# Designing a minibinder for a terpene synthase-like protein from Hylaeus volcanicus

Target sequence: MSLFVKMFVRLLQLFSNCKEDFAHLITNINLYYQIRDDYFNLYHKEFTTDTNFADDISSGTFTFPVIHAIRNHPEDQQIIHILRRRTKDFYMKRYCIELLEQFGSFDYTRATLEEMDKQIREEIQRLGGNPLLVKCMDDLLDWKQ

Starting binder: NPPLTLEQKKAEARQLLRQAQREKAKFEAMYAADPDDMEVKTQTVNFKLLIYVTFFFLKNVGQ

Every structure and effect described here is a model's prediction and has not been checked by experiment.

## The contacts around the target's F4 and M7

Problem: The starting binder is our first parent sequence, the design a mutant has to beat. Its L50, in helix 2, rests against the target's F4, M7 and F8. Is L to R at position 50 a neutral change for binding?

Solution: No, it is predicted to be highly detrimental, and the mutant has no reliable docked position. Arginine probably forces a charge into a greasy patch that cannot compensate for its lost water.

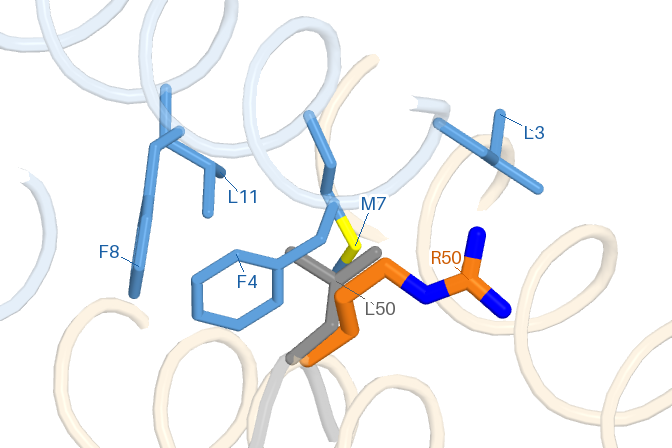
L to R at position 50 near the target's F4, M7 and F8, with the old side chain gray, the new one orange and target residues blue. Here and below, any dashes link polar atoms that lie close in one sampled model; the discussion ignores those that don't recur across predictions.

Problem: The binder's A20, in helix 1, just grazes the target's M7. Suppose we introduce A to Y at position 20. What happens to binding?

Solution: It would probably weaken greatly. The model cannot place this mutant with confidence, perhaps because there is no room for a ring here.

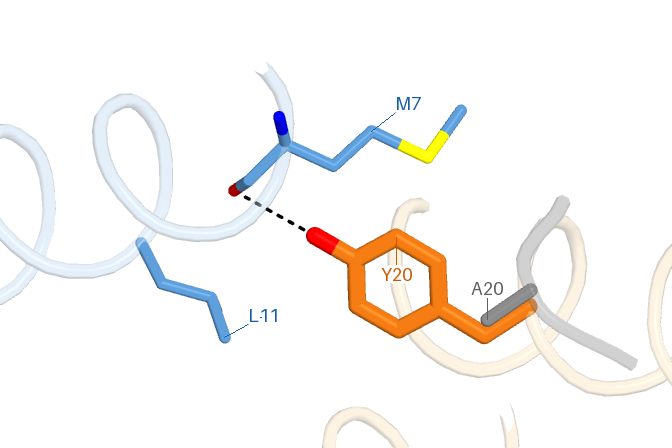
A to Y at position 20, with the target's M7 and L11.

Problem: The binder's F47, in helix 2, lies against the target's L3 and F4. Would F to K at position 47 hurt how the binder sticks?

Solution: Yes, it is predicted to hurt badly, leaving no dependable binding arrangement. A flexible, charged lysine is likely a poor replacement for a ring covering two hydrophobic side chains.

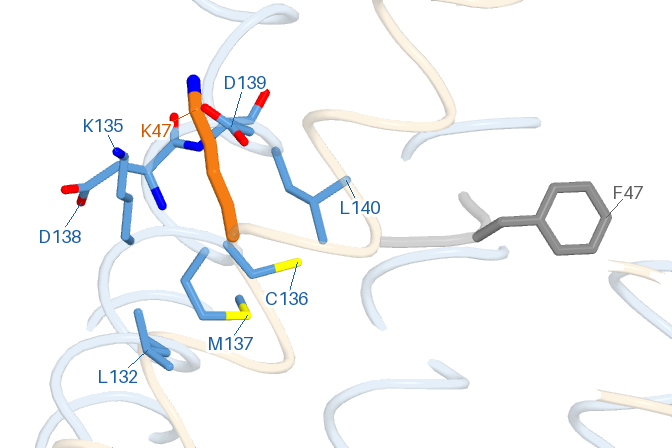
F to K at position 47, with the mutant overlaid on the parent's pose and the target's L132 and K135 through L140 drawn.

Problem: The binder's T54, in helix 2, touches the target's L11. We need a binder at least as good as the parent sequence. Does T to I at position 54 clear that bar?

Solution: Yes, it roughly matches the parent in predicted binding, but without a gain it is not kept. Isoleucine touches the same L11, so its added hydrophobicity apparently finds no new partner.

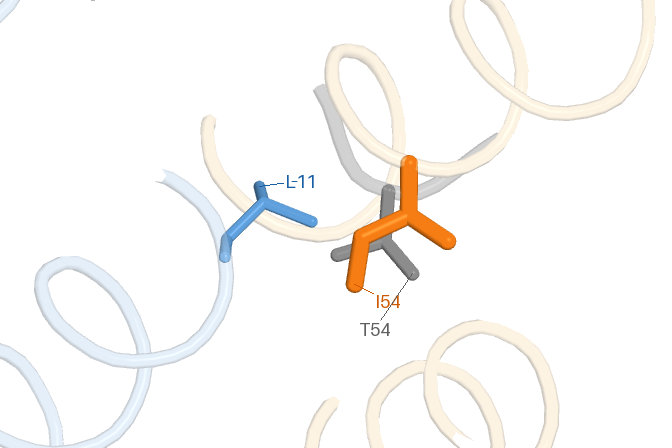
T to I at position 54, with the target's L11.

Problem: Return to the binder's A20 and its faint contact with the target's M7. What verdict would you give A to F at position 20?

Solution: Unfavourable; predicted binding goes down, though less than with tyrosine. Again the docking is uncertain. Both rings do harm, which suggests that bulk matters, beyond any effect of tyrosine's hydroxyl.

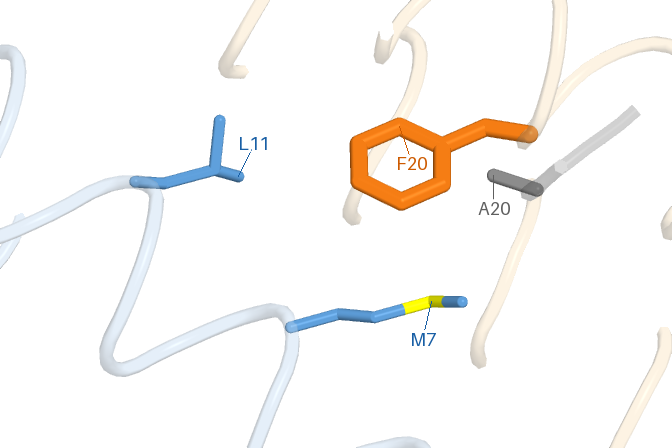
A to F at position 20, with the target's M7 and L11.

Problem: Next door in helix 1, the binder's Q19 leans on the target's M7. Is Q to Y at position 19 neutral?

Solution: No, it is predicted to be detrimental, and no trustworthy complex emerges. A rigid ring may fit beside M7 less easily than a slender, flexible chain.

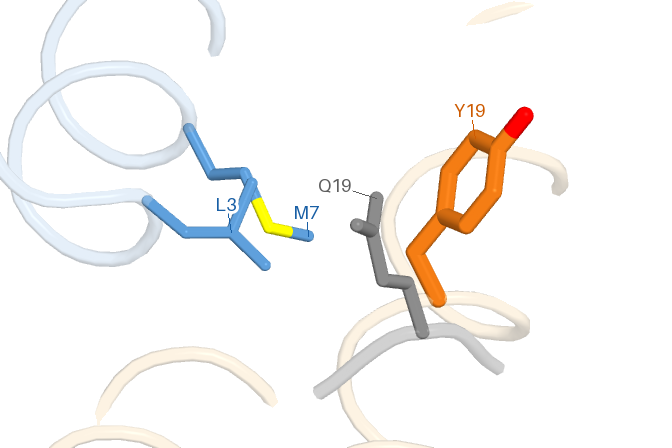
Q to Y at position 19, with the target's L3 and M7.

## Along the flanks of the interface

Problem: The binder's Y52, in helix 2, sits against the target's L132 and C136. Suppose we make the substitution Y to Q at position 52. How does binding respond?

Solution: It would likely improve a great deal, and this mutant becomes the parent sequence. Glutamine keeps both contacts and adds the target's L133. A slimmer side chain may let the helix settle more comfortably against this surface.

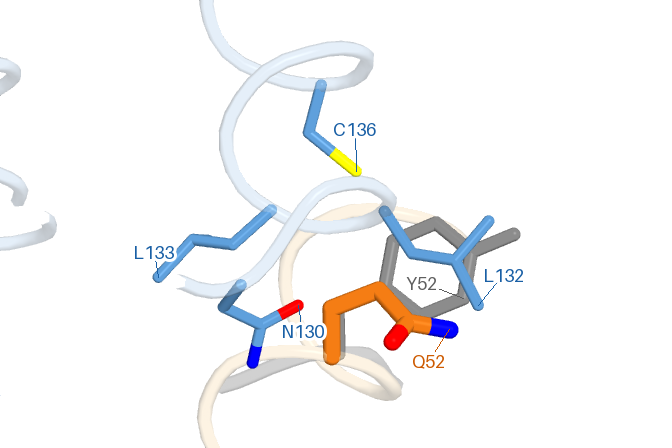
Y to Q at position 52, with the target's N130, L132, L133 and C136.

Problem: In this new parent, the binder's Q19 still contacts the target's M7. Would Q to R at position 19 hurt?

Solution: No, it likely has no real effect, and Q19 stays. Arginine also lies against M7. Like glutamine, and unlike tyrosine, it has a flexible stem that can probably pack while its polar tip stays in water.

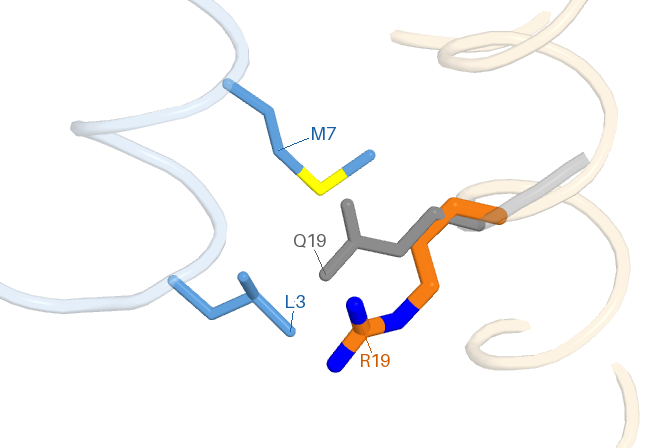
Q to R at position 19, with the target's L3 and M7.

Problem: The binder's N46, in helix 2, touches the target's F4 and Y33 and hydrogen-bonds to Y33. Is N to S at position 46 at least as good as the parent sequence?

Solution: Yes, the two are predicted to be about level, so the parent stands. Serine retains both contacts and the hydrogen bond, so in this pose either small polar residue seems to serve.

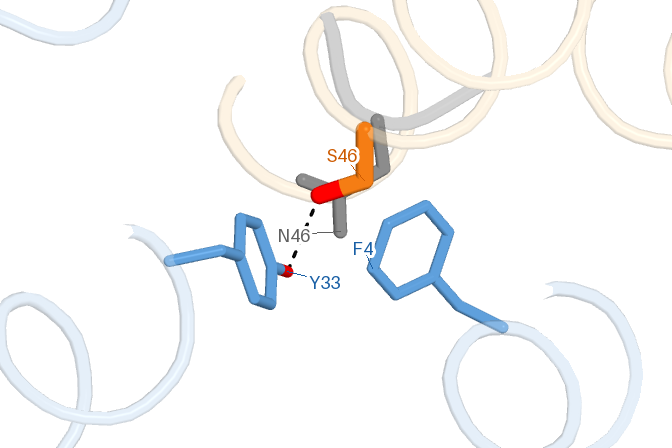
N to S at position 46, with the target's F4 and Y33.

## The start of helix 1

Problem: The binder's K9 rests on the target's L14 and hydrogen-bonds to the backbone of its S16. What is your verdict on K to W at position 9?

Solution: Unfavourable; computed binding falls. Tryptophan exchanges both interactions for contact with the target's N17. Elsewhere, the binder's F47 picks up the target's M7, while its L49 loses the target's C136. The ring probably cannot replace lysine's reach to the backbone.

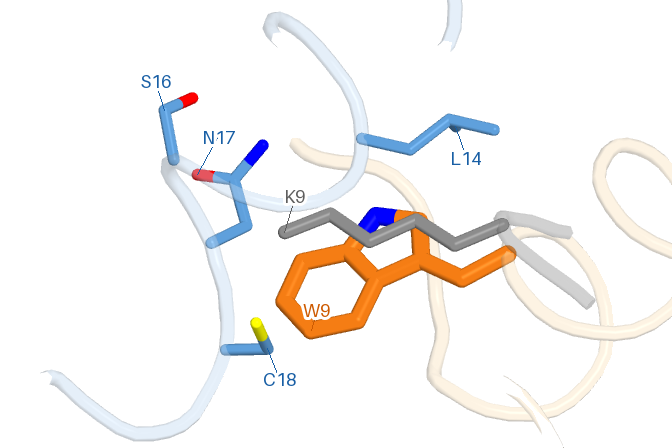
K to W at position 9, with the target's L14, S16, N17 and C18.

Problem: The binder's E7 has no lasting contact with the target. Is E to A at position 7 a neutral change?

Solution: Yes, it is predicted to be neutral, and it is not carried forward. Alanine stays clear of the target too, which likely explains the result. The binder's F47 gains contact with the target's M7, without evident benefit.

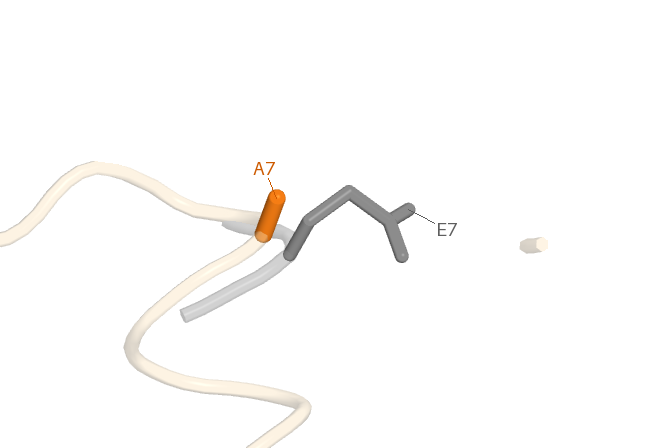
E to A at position 7, with no target residue near enough to draw.

## The middle of each helix

Problem: The parent's Q52 contacts the target's L132, L133 and C136. Suppose Q to K at position 52 is introduced. What happens to binding?

Solution: It would likely improve greatly, and this mutant is the new parent sequence. The binder shifts on the target, and K52 forms a salt bridge with the target's D139 and lies against L140. The binder's K9 gains the target's F15, its D36 pairs with the target's R86, and its M38 meets the target's T61. Meanwhile, the binder's V45 leaves D139 and its N46 leaves Y33. The charge pair may favour this new seating, but the benefit could be spread across the rearranged interface.

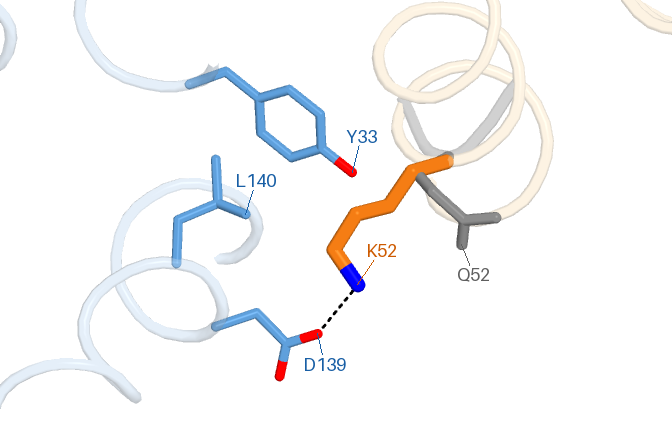
Q to K at position 52, with the old binder overlaid on the new pose and the target's Y33, D139 and L140 drawn.

Problem: The binder's L16, in helix 1, nestles among the target's M7, R10 and L11. Would L to G at position 16 hurt binding?

Solution: Yes, it is predicted to hurt. Glycine only brushes M7. The lost hydrophobic packing is the likely cause, and glycine may also loosen the helix.

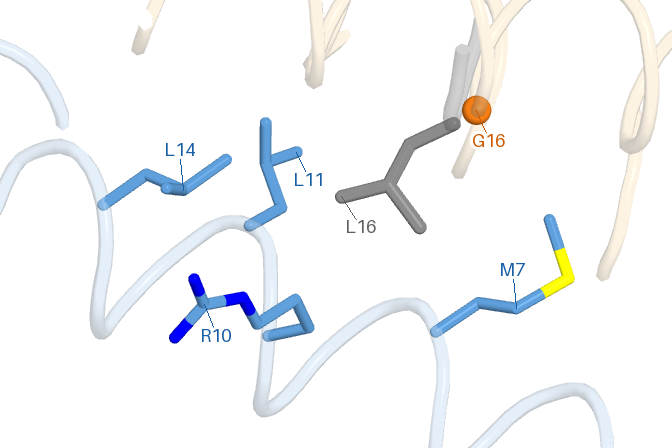
L to G at position 16, with the target's M7, R10, L11 and L14.

## Helix 2 beside the target's F4

Problem: In the shifted pose, the binder's N46 touches the target's F4 and hydrogen-bonds to N30 and Q34. Does N to S at position 46 at least equal this parent?

Solution: Yes, it is predicted to surpass it, and becomes the parent sequence. Serine keeps all three partners, and the binder's V45 gains contact with the target's D37. The shorter side chain may allow a closer approach in this pose. The same substitution was neutral earlier, so its value appears to depend on its surroundings.

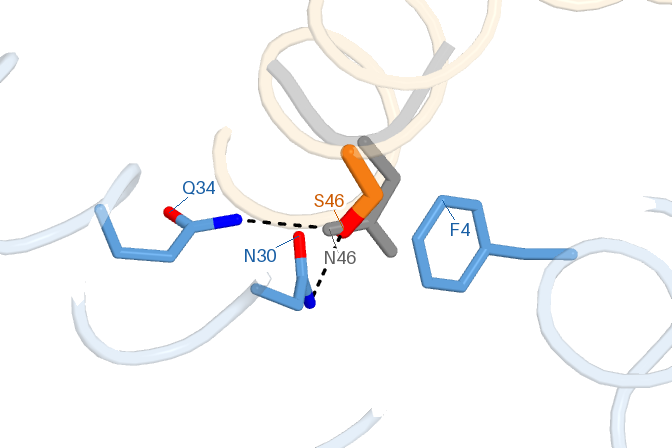
N to S at position 46, with the target's F4, N30 and Q34.

Problem: The binder's S46 now sits by the target's F4, hydrogen-bonded to N30 and Q34. How would you judge S to I at position 46?

Solution: Very unfavourable; predicted binding drops sharply, and the model finds no convincing placement. Isoleucine's side chain cannot form hydrogen bonds, and its branched bulk probably crowds a site that accepts both asparagine and serine.

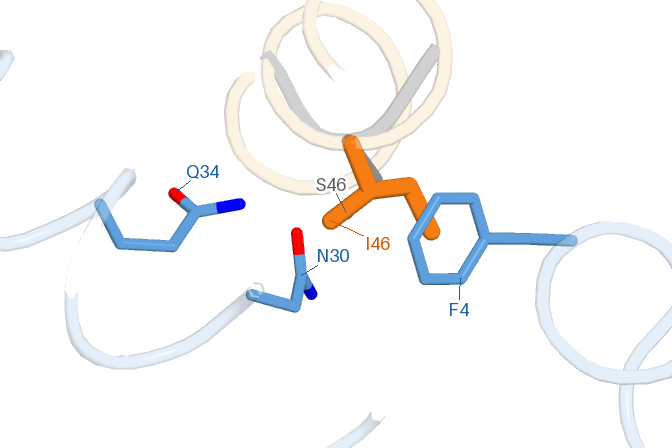
S to I at position 46, with the mutant overlaid on the parent's pose and the target's F4, N30 and Q34 drawn.

Problem: The binder's F47 now rests on the target's F4 alone. Is F to W at position 47 neutral for binding?

Solution: No, it is predicted to be strongly detrimental. Tryptophan reaches the target's L3, F4 and M7, but interactions disappear elsewhere: the binder's K41 loses its salt bridge to the target's D37, T42 its backbone hydrogen bond to the target's Q34, and F56 its contact with the target's L132. The larger ring may lever helix 2 out of place.

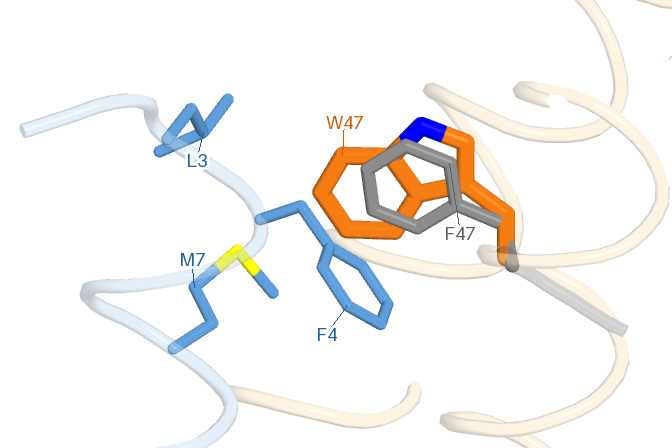
F to W at position 47, with the old binder overlaid on the new pose and the target's L3, F4 and M7 drawn.

## What this target wants from a binder

The best design differs from the start by N to S at position 46 and Y to K at position 52, the latter by way of glutamine. Its interface is confidently modelled, and it is predicted to bind far better than the starting binder.

Final binder: NPPLTLEQKKAEARQLLRQAQREKAKFEAMYAADPDDMEVKTQTVSFKLLIKVTFFFLKNVGQ

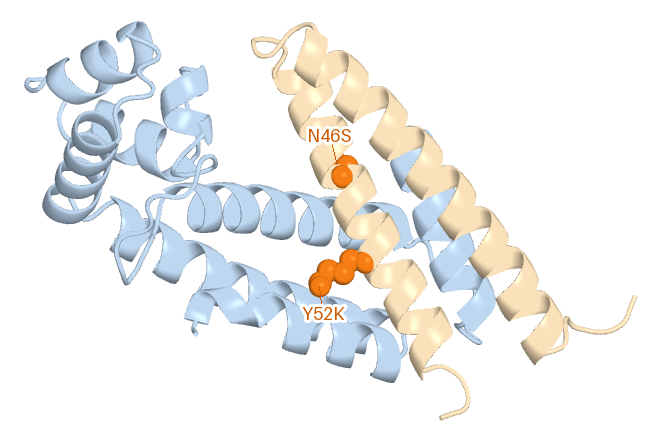
The whole final complex, with the target pale blue, the binder pale orange and the side chains that differ from the start as orange spheres.

The predictions favour a hydrophobic core over the target's F4, M7, F8 and L11, supplied by the binder's L16, F47 and L50. The binder's L49, V53, F56 and F57 extend this packing, with the last two reaching the target's L132 and C136, though none of those four was varied.

Around that core, they favour a small hydrogen-bonding residue at binder position 46, preferably serine, facing the target's N30 and Q34. At position 52, lysine does best and glutamine beats tyrosine. In the final model K52 keeps its contact with the target's L140, but the D139 salt bridge is not evident, so charge pairing may not be the whole explanation. Lysine also suits position 9, where it reaches the target's backbone. There is latitude for glutamine or arginine at 19, threonine or isoleucine at 54, and glutamate or alanine at 7.

The predictions argue against positive charges at binder positions 47 and 50, glycine at 16 and isoleucine at 46. They also disfavour adding aromatic bulk at 9, 19, 20 or 47: a bigger side chain can touch more of the target locally while the complex as a whole fits less well.